A tyrosine in a loop near the N-terminus of leucine-rich repeat-containing protein 23 is the landmark of this binding site, with leucines on either side and a short strand just beyond. Every structure and outcome here comes from prediction, and none has been measured.

The target: MLTSAHLDELPYLQTASFSNNRLTSAEGANHPLLETLNISFNEITAVSGLDPSKLGRLHTLELRGNKLTSTGGVNLPKLKNLFLGGNLITLVEGLERLEHLTTLHLRDNQIEKLDGFSDLMINLQYLNLRGNNIGDVKETAKLKCLPKLRALILSDNPISDEDDYRMEVLINLRRIERLDKDEFTEEERQEAEEIYEQRRAEQLAAEGAEEVIHSDGEDA

The starting binder, a 68-residue miniprotein: MRIRHRGREYELRVRVSRRPGYTITLTLSPVDSPASVTLTFGRLPQPSLPPRDDRGARAIFRRFLEEQ

Co-folded model of the target and the binder:
């Protein structure tokens, strides 16, 4: 079982996989032609040692089954696919530089809060959060900052057991196409728009009534 | 192919694929564990490349084994 790996000077290398070893770092994997790096089922506790100036072709990073506690340290702005399933992640952070990321898998972690997503993640389309600890529908509203998000998986979270869960997610993320691999119907979209507009109208009416009270109530 | 290093036995596999483009895949696995190292080399100009045989593949993986 490997405890270190160095890929320097291997001409024409495209992919490298070190599955089921004992690596604690990705140091040595900074190969300029590398397109895919798989370090699944190793012992990585924090992402370090990846140099974006050397990894200009790396579009896929697989880190499933490691010991990561956060999403931090992935400083690879050209990365398209990031797989972090089966770690110990509680903190989403450091993703703002991943502007080309389209696919993020965070299944089977310990995430409760969705604060760490950023409006700089302009290409994220697919987010898998299956099997985490998200229990409050208000957390899903934090994903509004993701302009291209269209597929979301939240199954096996406490939130997915709530009676109105599917509709509340759609109300918060009105452009999303799928939740838990089920596409929203046009009827569901129309219902969500009606509820959203009703709630907005009620909010504006409440704000208008408060304004009239403060302005002496005689003007029209 | 089987190779031995410091009393441990490994299986070394070399796979050549000609589509699309010419690629070579090398895999090293201890016979007694799910651990593996797999390296894929692509965009190869024909017929220019080691490691397309067991000797070339063994040389690459010897470096990894000796670094342990």

The binder's fourth strand pairs with the target's backbone around Gln14 to Ser17, the following loop leans on the target's Tyr12, and the binder's helix and tail cover the target's N-terminal stretch. Each step makes substitutions in the reference, the best binder so far, and is compared with it.

Q: Had the binder carried P34Y and R43F, would it hold the target more firmly?

A: No, less firmly, the prediction says. Binder Tyr34 rests on the target's Asn20 as proline did. Phe43 only grazes the target's Gln14, giving up arginine's salt bridge to target Glu35 but also its closeness to the like-charged Arg57. Neither new ring finds much to do.

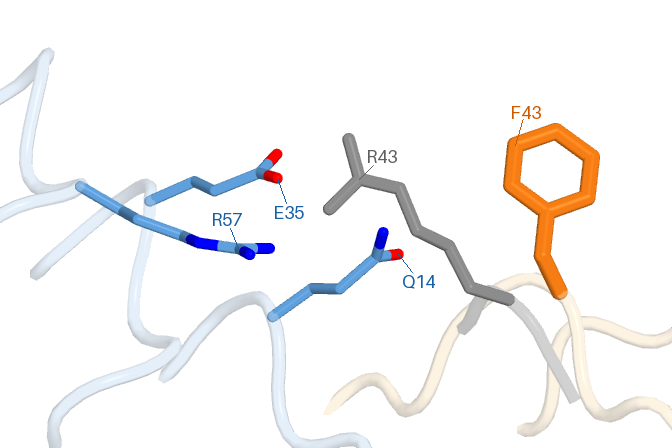
R43F near the target's Gln14, Glu35 and Arg57, with the old side chain gray, the new one orange and target residues blue. Here and below, any dashes link polar atoms that lie close in one sampled model; the description keeps to bonds found in a majority of the models.

Q: What happens to binding when the binder carries L39A and L44H?

A: Predicted binding deteriorates sharply, and no reliable complex emerges. Binder Leu39 lay against the target's Leu13 and Ala16, and Leu44 against its Tyr12. Shrinking one leucine and making the other polar plausibly strips away important hydrophobic contact.

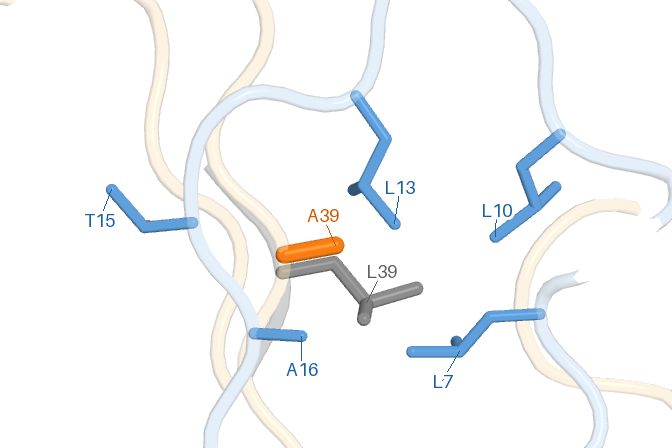
L39A among the target's Leu7, Leu10, Leu13, Thr15 and Ala16.

Q: Do A35S and L44E make this binder stickier?

A: No, it is predicted to be less sticky. Binder Ser35 settles against the target's Asn20, which alanine only brushed. Glu44 still meets the target's Tyr12, but binder Pro45 no longer does. A carboxylate may be a poorer neighbour for that ring than leucine.

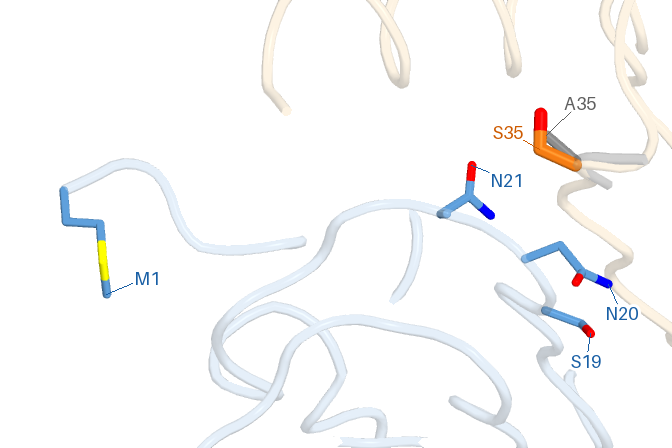
A35S beside the target's Met1, Ser19, Asn20 and Asn21.

Q: Might you tell me whether L39Q and L44I make a weaker binder?

A: Yes, a far weaker one in the model, with no dependable placement. Isoleucine keeps binder position 44 hydrophobic, so suspicion falls on Gln39, which would bring a polar amide to the target's Leu13 and Ala16. Neither substitution is tested alone, however.

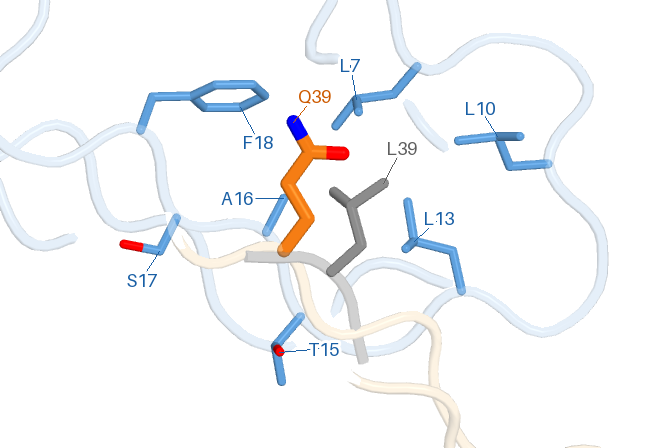
L39Q, laid onto the earlier design's pose, near the target's Leu7, Leu10, Leu13, Ala16 and Phe18.

Q: With S33Q, A35N, I60R and E67D, would the binder hold on more firmly?

A: No, much less firmly by prediction, and its position becomes uncertain. Binder residues 33, 35 and 67 had only glancing contacts, whereas Ile60 rested on the target's Leu10. A charge beside that leucine is a possible culprit.

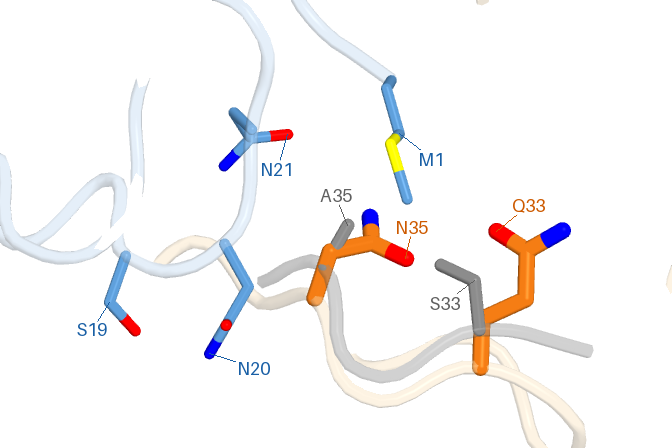
A35N and S33Q near the target's Met1, Ser19, Asn20 and Asn21.

Q: What becomes of binding with A35L, L39M, L49M and E67A?

A: It is expected to deteriorate greatly, again without a trustworthy complex. Of these binder residues, only Leu39 had firm contacts, with the target's Leu13 and Ala16. Methionine is hydrophobic too, so leucine's branched shape may matter, though the accompanying substitutions could contribute.

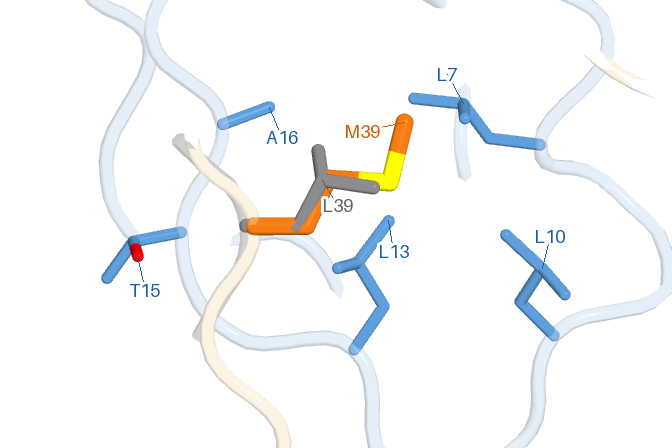
L39M among the target's Leu7, Leu10, Leu13, Thr15 and Ala16.

Q: Is the binder stickier with S36T, F41Y, E67R and Q68N?

A: No, less sticky, as computed. Binder Thr36 keeps serine's backbone bonds, Tyr41 adds contact with the target's Leu10, and Arg67 reaches its His6 and Leu7 backbone. Asn68 shifts from the target's Leu2 and Thr3 toward Ser4, Ala5 and His6. Binder Val37 also leaves Leu2, although Phe64 picks it up. These mixed changes offer no clear cause.

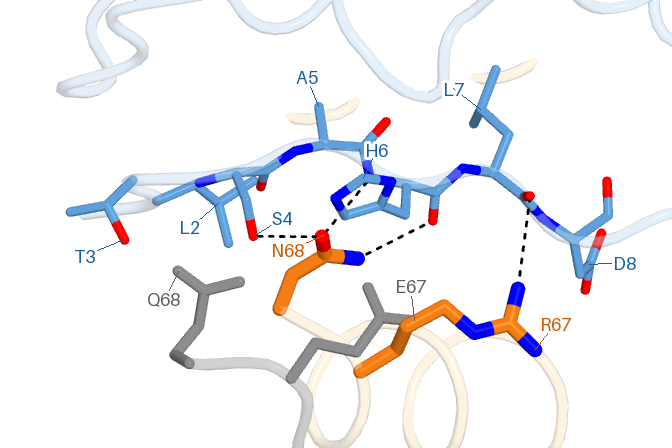
Q68N and E67R along the target's stretch from Leu2 to Asp8.

Q: I wonder, do T40L and P45M weaken the binder?

A: Yes, the model makes it weaker. Binder Leu40 preserves the backbone pairing with the target's Gln14 and Thr15 but loses threonine's side-chain hydrogen bond to Thr15. Met45 gives up proline's contact with the target's Tyr12. The two losses cannot be weighed separately.

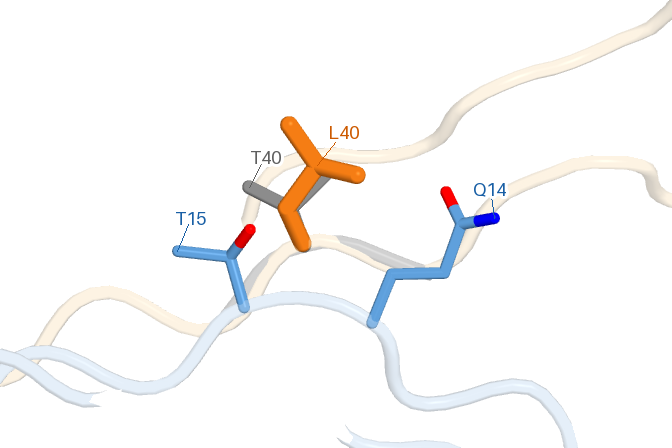
T40L opposite the target's Gln14 and Thr15.

Q: Had the binder carried S36T, T38I, R43P and P50A, would its hold be firmer?

A: Yes, firmer in the prediction, and this becomes the reference. Binder Thr36 and Ile38 keep the backbone bonds to the target's Ser19, Asn21 and Ser17. Pro43 forgoes arginine's salt bridge, Ala50 makes no lasting contact, and Pro45 leaves the target's Tyr12. The contacts do not explain the gain. Perhaps beta-branched side chains favor the extended backbone while proline stiffens the loop.

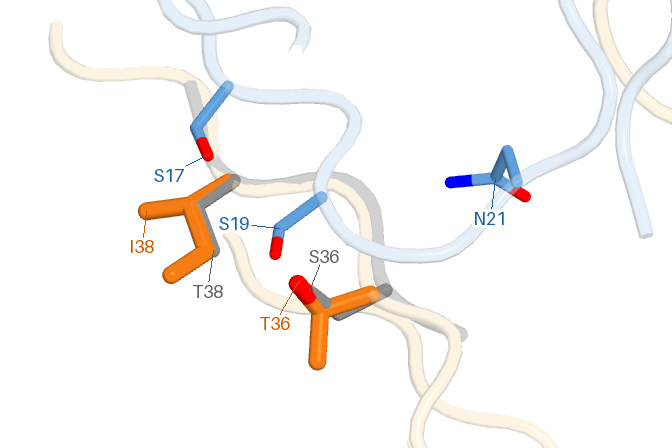
S36T and T38I facing the target's Ser17, Ser19 and Asn21.

Q: What happens to binding with R8Q, I38H, F41M and I60T?

A: Computed binding deteriorates steeply. Binder Gln8 loses a faint touch on the target's Met1, while His38 keeps the backbone pairing. Met41 still lies across the target's Leu10, Tyr12 and Leu13, adding Pro11, but Thr60 lets go of Leu10. Binder Leu49 also leaves Tyr12, and Arg63 loses its bonds to the target's backbone. Losing an aromatic ring and an isoleucine around Leu10 may loosen this hydrophobic cluster.

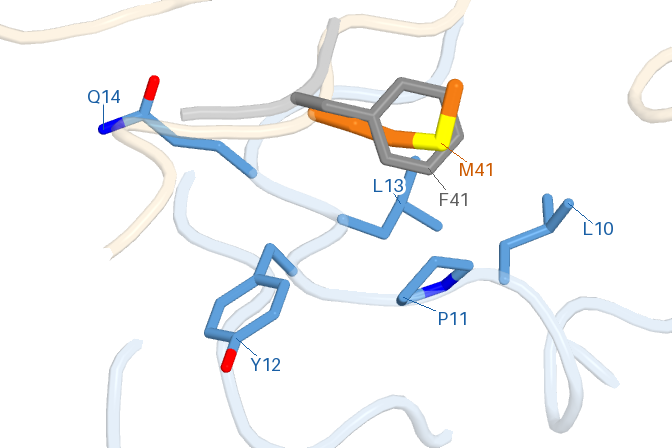
F41M against the target's stretch from Leu10 to Gln14.

Q: Do P34S, T36S, L65M and Q68L make the binder stickier?

A: No, less sticky, according to the model. Binder Ser34 and Ser36 retain their predecessors' contacts, and Met65 loses a light touch on the target's Leu2. Leu68 lies on the target's Met1 and Leu2 but forfeits glutamine's hydrogen bonds to Thr3 and Ser4. That polar stretch may prefer an amide, and the serines may also loosen the binder's loop.

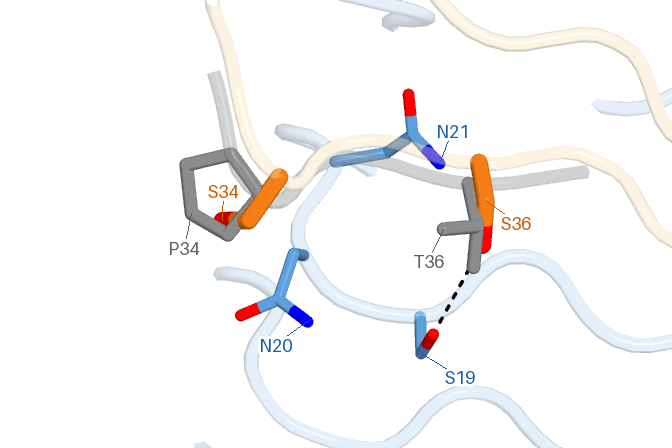
T36S and P34S beside the target's Ser19, Asn20 and Asn21.

Q: Could you say whether P34S, A35E, G42F and F64Y give a weaker binder?

A: Yes, a weaker one is predicted. Binder Ser34 eases off the target's Asn20, yet Glu35 reaches its Asn21. Phe42 spreads over the target's Leu13, Gln14, Leu33 and Glu35, and Tyr64 presses on its Leu2, Leu7 and Phe18 while bonding to the Ser4 backbone. Binder Arg63 trades backbone bonds for a salt bridge to target Asp8. So much added contact leaves the decline unexplained.

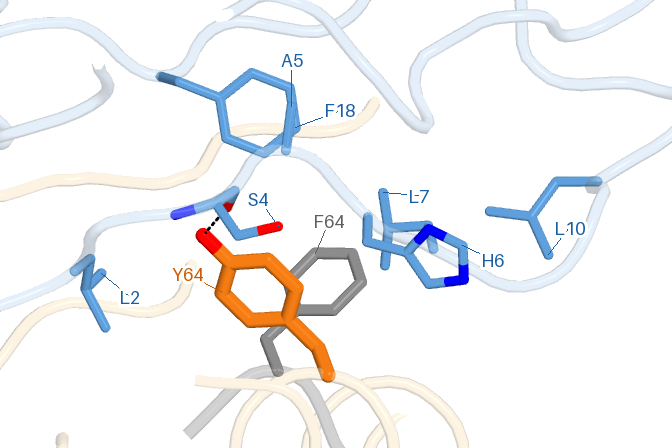
F64Y among the target's Leu2, Ser4, His6, Leu7 and Phe18.

Q: With T40I and E67R, would the binder grip more firmly?

A: Yes, more firmly as modelled, and this is the new reference. Binder Ile40 keeps the strand pairing and rests on the target's Thr15, so threonine's side-chain hydrogen bond appears dispensable. Arg67 replaces a barely engaged glutamate, meeting the target's His6, bonding to its Leu7 backbone and joining binder Arg63 in salt bridges to Asp8. Binder Gly42 loses its backbone bond to Tyr12. Complementary charge plausibly helps, although E67R also appeared in an earlier losing combination, where it formed no such bridge.

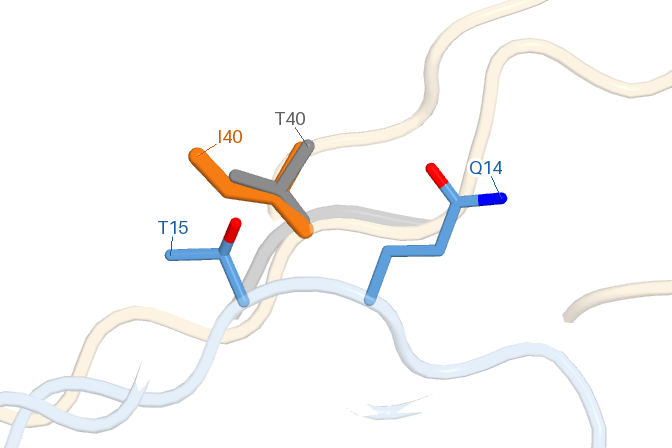
T40I opposite the target's Gln14 and Thr15.

Q: What happens to binding when the binder carries F41Y and Q68N?

A: It is predicted to deteriorate. Binder Tyr41 touches the same target residues as phenylalanine. The shorter Asn68 again abandons the target's Leu2 and Thr3 for bonds around Ser4, Ala5 and His6, suggesting that glutamine's reach matters.

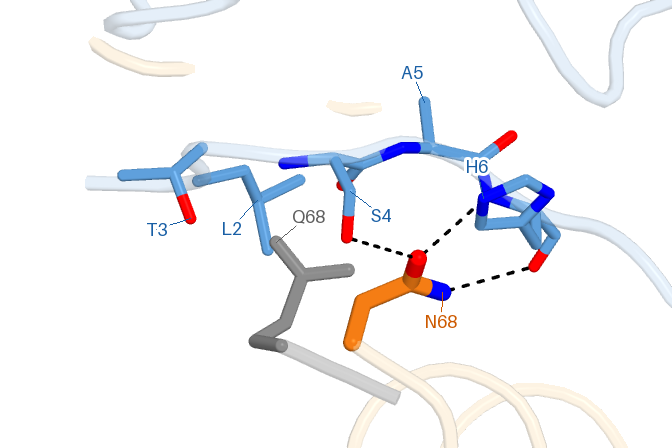
Q68N near the target's stretch from Leu2 to His6.

Q: Do F41Y and I60V make this binder stickier?

A: No, less sticky in the computation. Binder Val60 loses isoleucine's light contact with the target's Leu7 and Leu10, while Tyr41 stays on its Leu10, Tyr12 and Leu13. Every variant with F41Y fares worse, hinting that a hydroxyl is unwelcome there, but it never appears alone.

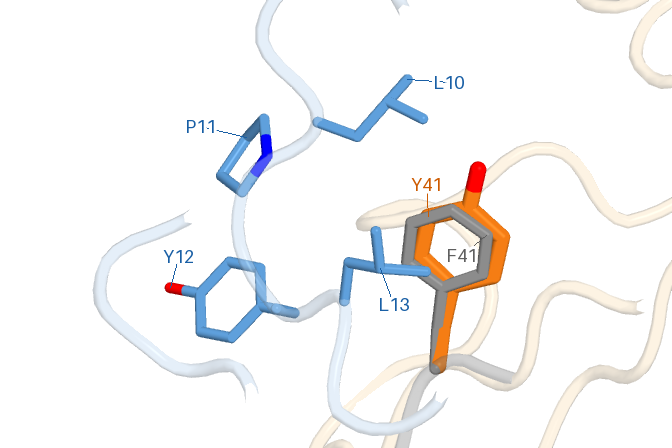
F41Y beside the target's Leu10, Pro11, Tyr12 and Leu13.

The best design overall carries S36T, T38I, T40I, R43P, P50A and E67R. It is predicted to bind better than the starting binder, with a confidently modelled interface.

Its sequence: MRIRHRGREYELRVRVSRRPGYTITLTLSPVDSPATVILIFGPLPQPSLAPRDDRGARAIFRRFLERQ

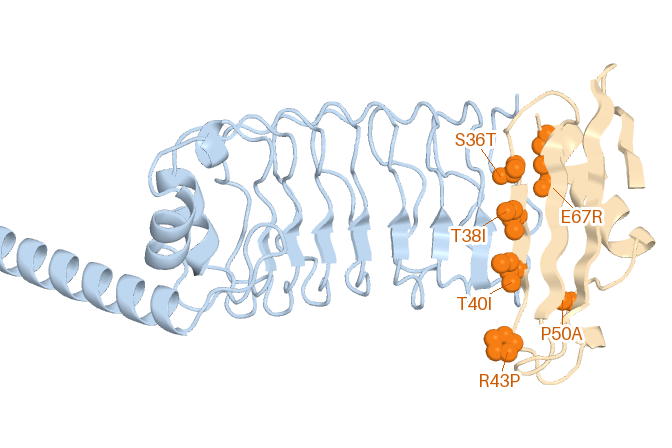
The whole final complex, with the target pale blue, the binder pale orange and side chains that differ from the start as orange spheres.

What does this target want? The predictions favor a binder whose backbone pairs with the target's from Gln14 to Ser19, with beta-branched residues at binder positions 36, 38 and 40. They favor hydrophobic packing alongside: binder Leu39 on the target's Leu7, Leu13 and Ala16, Phe41 on its Leu10, Tyr12 and Leu13, Leu44 and Leu49 on its Tyr12, and Val37 and Phe64 on its Phe18, with Ile60 retained nearby. At the polar edge, they favor binder Arg63 and Arg67 facing the target's Asp8, and Gln68 bonding to its Thr3 and Ser4 backbone.

Since substitutions always come in groups, the cautions are inferences. The predictions argue most strongly against replacing binder Leu39, even with methionine. They also discourage polar or smaller residues at 60, tyrosine or methionine at 41, trading away Leu44 or Gln68, and adding bulk merely to gain contact.